Researcher: The target is a single-stranded DNA-binding protein from Pseudomonadota, and the site lies mostly on its strands, with some adjoining loops. The binder is an antibody Fv, numbered sequentially along each chain.

Target: MGLNKFLFTGNLTRDAEIASTTGDRARALIRLAVNDVWTDEQGQRHERANFFNITVWGSDAENAAKYLGKGSLIFVEGRLASTEWEKDGEKRYGTDLVATQIQYVDTKKPGSDNA

Starting binder: VH: QVQLVQSGAEVKKPGSSVKVSCKASGGSFSNSAFGWVRQAPGQGLEWVGSVIVRDGETNYARKFQGRVTITADKSSNIAYMELTSLRFEDTAVYYCARAKLEEVYGPIFDPGNYFDVWGQGTTVTVSS VL: QSALTQPPSASGSPGQSVTISCTGTYNDIWLYAFVSWYQQHAGKVPKLMIFEVNKRPSGVPDRFSGSKSGNTASLTVSGLQAEDEADYYCSSEDDGPYTWVFGGGTKLTVL

Modelled complex:
């Protein structure tokens, strides 16, 4: 039995949104910035954000869309799922990040940076 | 206000390489990503790849992996695209285009998912 | 096949409204990406008309509007004018952040 887990703390880059699918379950997309900070040999501070698309299902998706706007800080844990599809007769492979738990650390109301 | 001016037309033989330049003026070069989009005669737009200026990160369309190199020179405000092992089907107009970085939180920026400023295009003809 | 499918052509008479569709062929791509729309007159460079599904850059008339429902984004041109005759391309994120894909394009004819 293998371990399959991701753990991120980061800020939403946009309001969380409910997405339509061909299925019946609510689904939402969270685009998360997870920031790396380091200091180089010359003492210079650097930052680099990594951006992840995280899928949220069910009532968690509905809650995320309601409460998590751009800039919201969350802790999220979840699982990685390999994906496979065909494009022009070729198999394509990807990785989905699927949230299993989200803690709302510091929320920003959706649409709040427009004022 | 931002303007992108590209290098002139190129005629190349199959198997050779081409390097197209894109000089930016009138905006923040460091807070931009530059994409390269081509259009073969009578065809649609096709994304080739992009560079994020502040850290040099690149992404290339699968079709061009291994044949394309995209760079940005902060000191001159010029982005470059080099395409190697040219084929006849590489004949196209090559556009550079700017994606403005979007502020997320404090000093953290997310590249926009759209190209708001386009260069005039550079015609590359691959001919024997 | 493109990840984004557009009709190859559309047409309308002056003053009418025309809607151009852009449908994602993969759920993953479309569910995770923002849509933008570009206008290209014959022999000219592309111009951004709509970004982030429904936002207009400064200088684009409000008769251009965008929307998304399910797996389909739409560009609507109301009050159609002769100058709107052009090719229109949708674009979205392909395989993750900082990647792009374009639809095949739609030739809009003003009758």

Modeller: All structures and binding effects here are computed predictions, not measurements. Each variant is compared with the template, the best design so far.

Researcher: Is D to Y at heavy position 110, with Y to W at light position 32, likely to make the binder stickier?

Modeller: No, likely unchanged, so the template stays. In CDR-H3, heavy Y110 trades salt bridges to target R14 and R31 for a hydrogen bond and packing with R31. Light W32 adds contacts with both arginines, perhaps compensating.

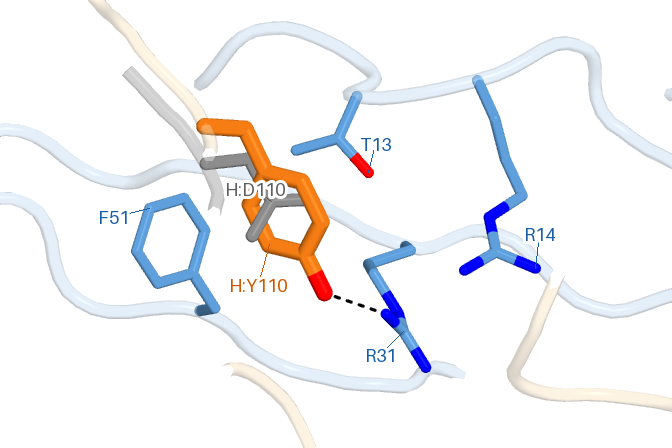
Heavy D (gray) to Y (orange) at position 110, with target R14, R31 and F51 (blue). In every panel, a dashed line is a polar contact in that particular model; the text follows the consensus of the predictions, so the two can differ.

Researcher: L to R at light position 31 would impair recognition. True?

Modeller: Not true; predicted recognition stays steady. This CDR-L1 leucine grazes target A19, R27 and L29, whereas arginine rests against W85. It is not kept.

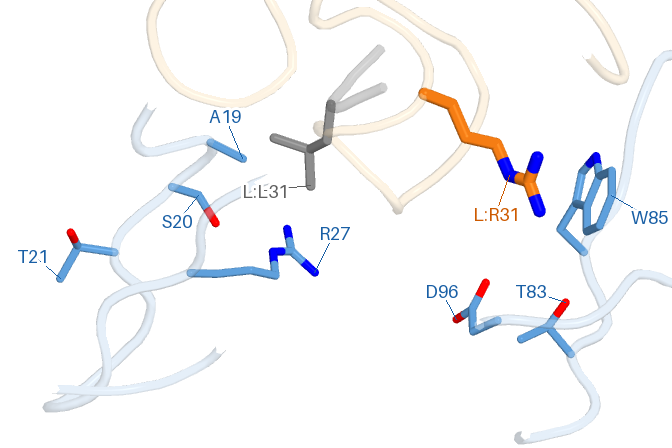
Light L to R at position 31, with target R27 and W85.

Researcher: Does complementarity improve with Y to I at heavy position 105, plus L to F at light position 31 and E to D at light 93?

Modeller: No, modelled binding is unchanged, and the template stays. Heavy I105 still meets target N11, and light F31 covers target A19 and L29. The shorter light D93 loses its hold on target R31 and N53, possibly cancelling that gain.

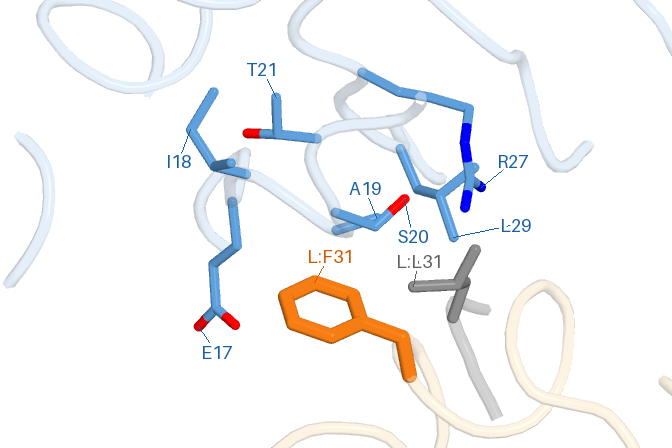
Light L to F at position 31, with target A19 and L29.

Researcher: Beneficial, detrimental or neutral: F to Y at heavy position 109, with W to Y at light position 30 and L to R at light 31?

Modeller: Beneficial, by prediction, making this the template. Light Y30 meets target S20 and R27, where tryptophan had no lasting contact, and light R31 pairs with target D96. Heavy 109 still only brushes target F51. Arginine alone is neutral, so the gain seems to need its companions.

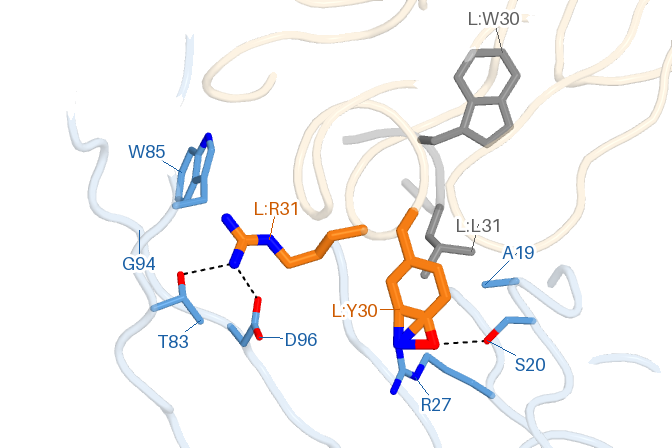
Light W to Y at position 30 and L to R at 31, with target S20, R27 and D96.

Researcher: Does E to P at light position 93 strengthen, weaken or preserve binding?

Modeller: Preserves it, by this estimate; the template stays. Proline removes a CDR-L3 salt bridge to target R31, suggesting that pair is dispensable, although light K55 gains one with target E17.

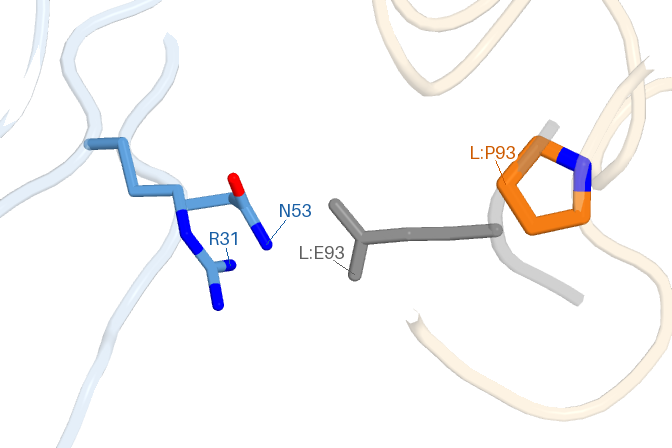
Light E to P at position 93, with target R31 and N53.

Researcher: Is P to D at heavy position 107, with N to Y at light position 54, likely to make it stickier?

Modeller: Yes, likely stickier, and both carry forward. In CDR-L2, light Y54 lies against target E17 and hydrogen-bonds to it, which the smaller asparagine does not. Heavy D107 gives up a faint touch on target E47. Neither mutation is tested alone.

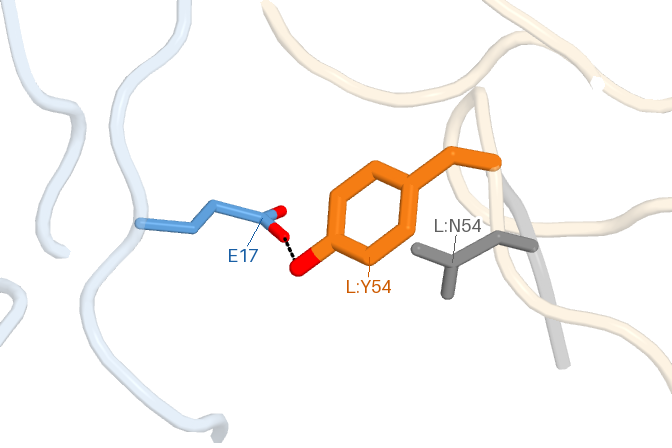
Light N to Y at position 54, with target E17.

Researcher: E to R at light position 52 would impair recognition. True?

Modeller: Not true; predicted recognition improves, and arginine is kept. Glutamate pairs with target R14 but sits near acidic E17. Arginine pairs with E17 and lies along R14 despite their shared charge, apparently the better trade.

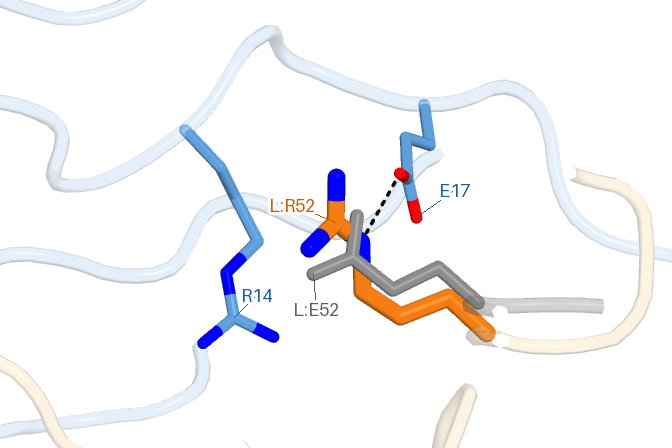
Light E to R at position 52, with target R14 and E17.

Researcher: Does complementarity improve with D to Y at heavy position 110, plus Y to F at light position 32 and K to R at light 55?

Modeller: No, predicted binding worsens greatly, and the variant is dropped. No reliable pose emerges. Losing heavy D110's salt bridges to target R14 and R31 may contribute, but the earlier variant tolerates that same tyrosine.

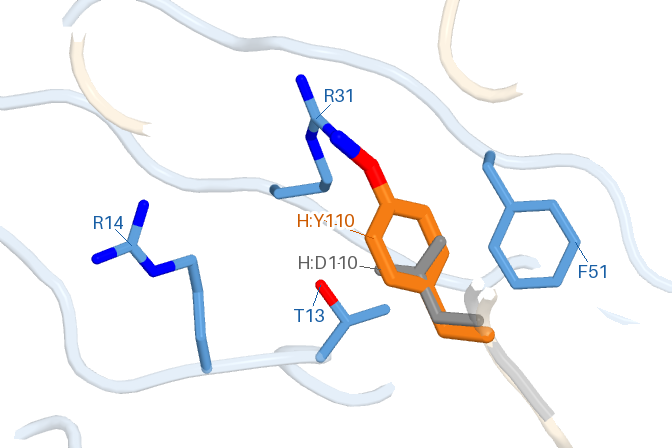
Heavy D to Y at position 110, with target R14 and R31.

Researcher: Beneficial, detrimental or neutral: light Y to W at position 30, R to L at 31 and R to E at 52?

Modeller: Strongly detrimental in the model, so the template stays. The binder shifts, light 30 and 52 lose their steady contacts, and leucine cannot replace the salt bridge to target D96.

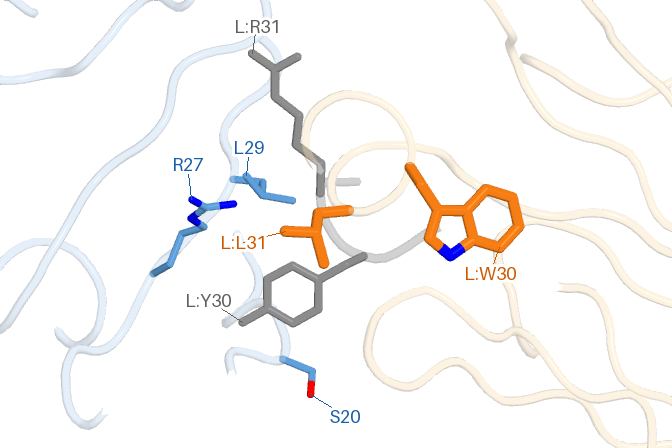
Light Y to W at position 30 and R to L at 31, overlaid, with target S20, R27 and L29.

Researcher: What is your estimate for light Y to H at position 30 with R to Y at 31?

Modeller: Much weaker binding, by this estimate; neither is kept. The replaced pair holds target T21, R27, T95 and D96. Disrupting that grip is a plausible cause, but the variant cannot be placed with confidence.

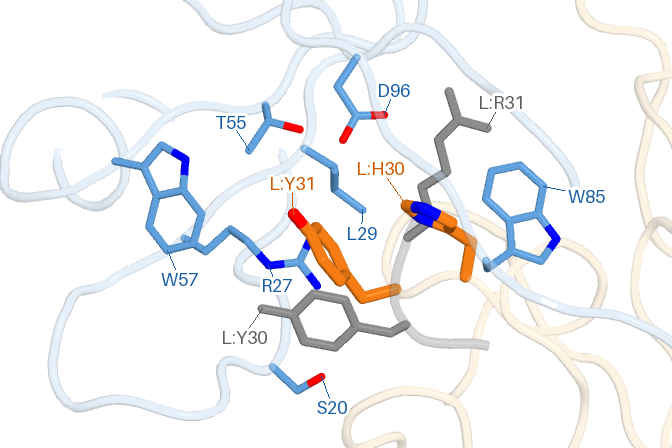
Light Y to H at position 30 and R to Y at 31, overlaid, with target R27 and D96.

Researcher: Are heavy A to I at position 99, I to V at 108 and P to D at 111 likely to make it stickier?

Modeller: Yes, likely stickier, and this becomes the template. Where proline only skims target R14, heavy D111 makes a backbone hydrogen bond, and heavy N113 also bonds to R14. Heavy V108 keeps target F51 but loses A49, while heavy 99 stays out of contact. The credit cannot be divided.

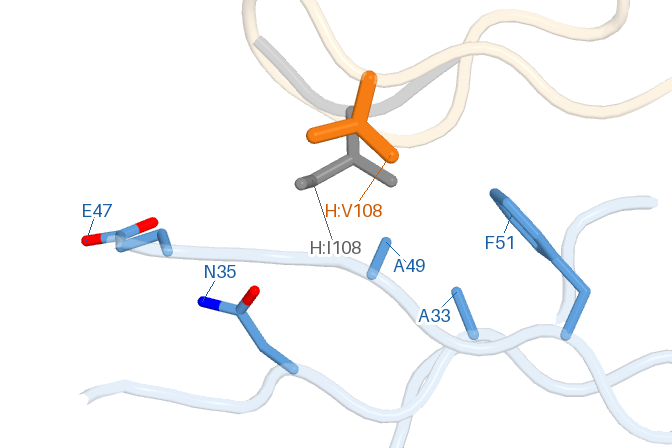
Heavy I to V at position 108, with target A49 and F51.

Researcher: D to P at heavy position 111, with Y to W at light position 30 and R to E at light 52, would impair recognition. True?

Modeller: True, predicted recognition suffers, so the template stays. Heavy 111 and N113 lose their hydrogen bonds to target R14. Light E52 forms a salt bridge there and light W30 retains target R27, but that seems insufficient.

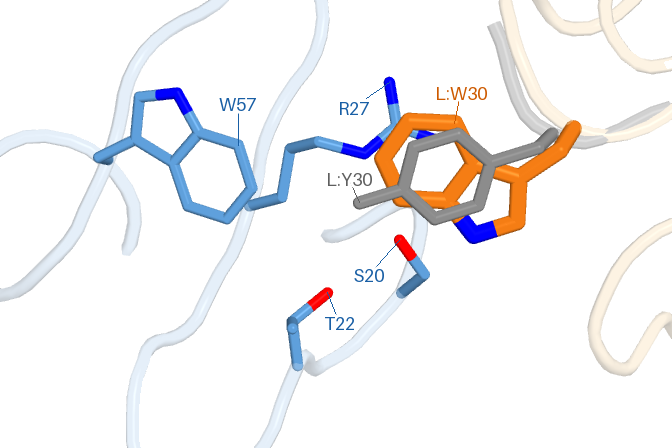
Light Y to W at position 30, with target R27 and W57.

Researcher: Does N to G at light position 27 improve complementarity?

Modeller: No, computed binding is unchanged, and asparagine stays. Glycine sheds most of the packing against target W85, while light D28 gains a possibly offsetting salt bridge to target K87.

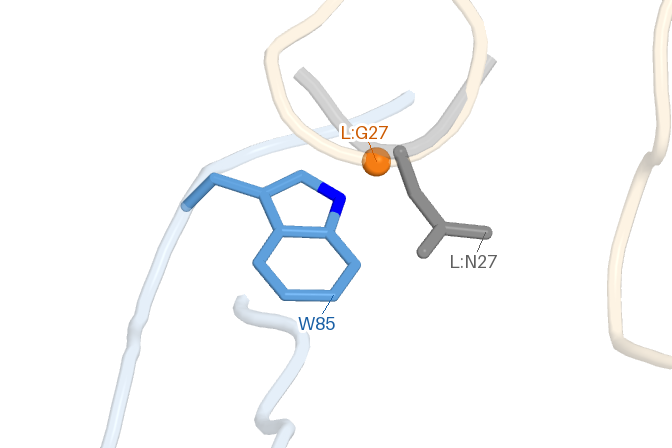
Light N to G at position 27, with target W85.

Researcher: Beneficial, detrimental or neutral: K to E at light position 55?

Modeller: Strongly detrimental, by prediction, so lysine stays. It rests against target E17, which probably repels glutamate. That contact vanishes, the binder shifts, and CDR-L1 loses contacts with target R27, L29 and W85.

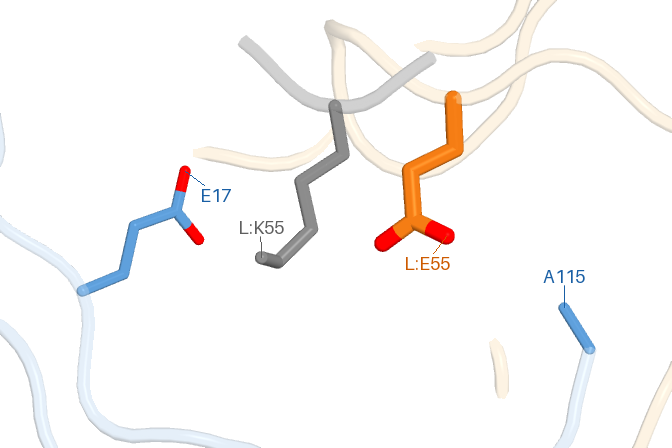
Light K to E at position 55, with target E17.

Researcher: Does F to T at light position 34 strengthen, weaken or preserve binding?

Modeller: Strengthens it, by this estimate, and threonine is kept. Neither residue steadily touches the target here, so the contacts do not explain the gain.

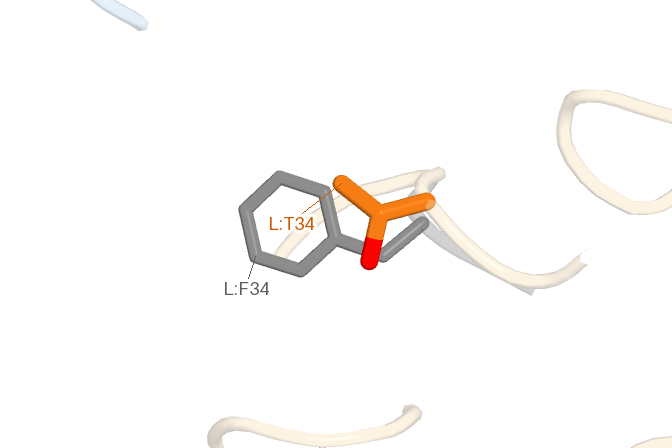
Light F to T at position 34, with no target residue close enough to draw.

Researcher: Is D to E at heavy position 110, with A to V at light position 33 and D to R at light 95, likely to make it stickier?

Modeller: No, likely far less sticky; the template stays. Without a dependable pose, the cause is uncertain. Light R95 would put a positive charge by target R92, aspartate's partner, and the longer heavy E110 may fit target R14 and R31 poorly.

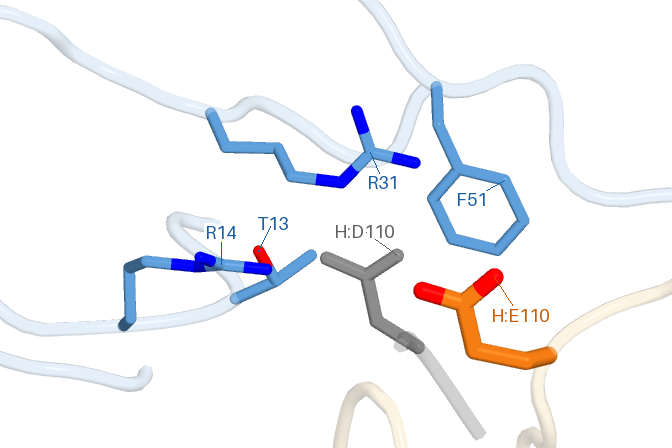
Heavy D to E at position 110, with target R14 and R31.

Researcher: Light R to Q at position 31, R to S at 52 and D to M at 95 would impair recognition. True?

Modeller: True, predicted recognition falls sharply, and none is kept. The model finds no convincing pose. Neutral side chains cannot keep the salt bridges to target D96 and R92, which may explain it.

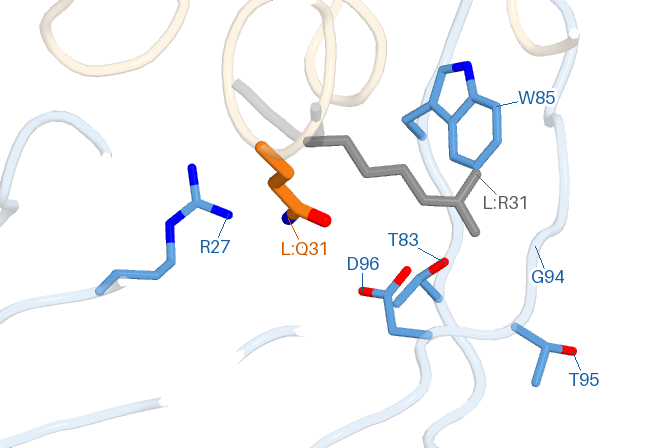
Light R to Q at position 31, overlaid, with target R27, T95 and D96.

Researcher: Which design is best overall?

Modeller: The template with light T34, predicted to bind far better than the start, with a confidently modelled interface. It also carries light Y30, R31, R52 and Y54, and heavy I99, D107, V108, Y109 and D111.

Final binder: VH: QVQLVQSGAEVKKPGSSVKVSCKASGGSFSNSAFGWVRQAPGQGLEWVGSVIVRDGETNYARKFQGRVTITADKSSNIAYMELTSLRFEDTAVYYCARIKLEEVYGDVYDDGNYFDVWGQGTTVTVSS VL: QSALTQPPSASGSPGQSVTISCTGTYNDIYRYATVSWYQQHAGKVPKLMIFRVYKRPSGVPDRFSGSKSGNTASLTVSGLQAEDEADYYCSSEDDGPYTWVFGGGTKLTVL

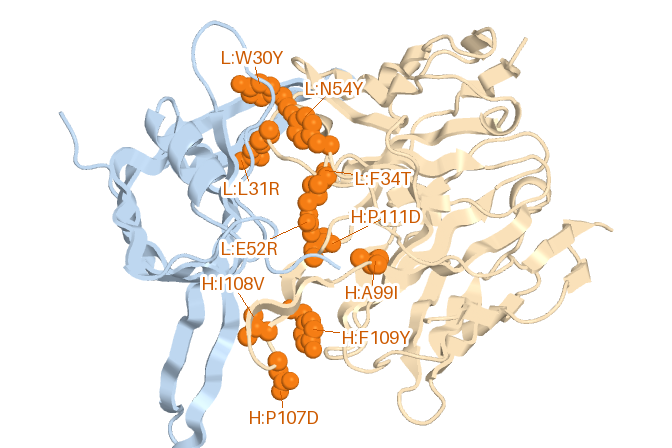
The final complex, target pale blue and binder pale orange, with mutated side chains as orange spheres.

Researcher: What does this target want from a binder?

Modeller: The predictions favor charges matched patch by patch: acidic heavy D110 against target R14 and R31, acidic light D95 against target R92, and basic light R31 and K55 against target D96 and E17 respectively. They also prefer arginine to glutamate at light 52. Around these sit aromatic light Y30 on target R27, nonpolar heavy V108 on target F51, and hydrogen bonds from heavy D111 and N113 to target R14. Threonine beats phenylalanine at light 34, for unclear reasons.

They disfavor an acid at light 55, and combined mutations that remove light R31 or D95, though no single residue there can be blamed. Light 27 and 93 appear more forgiving.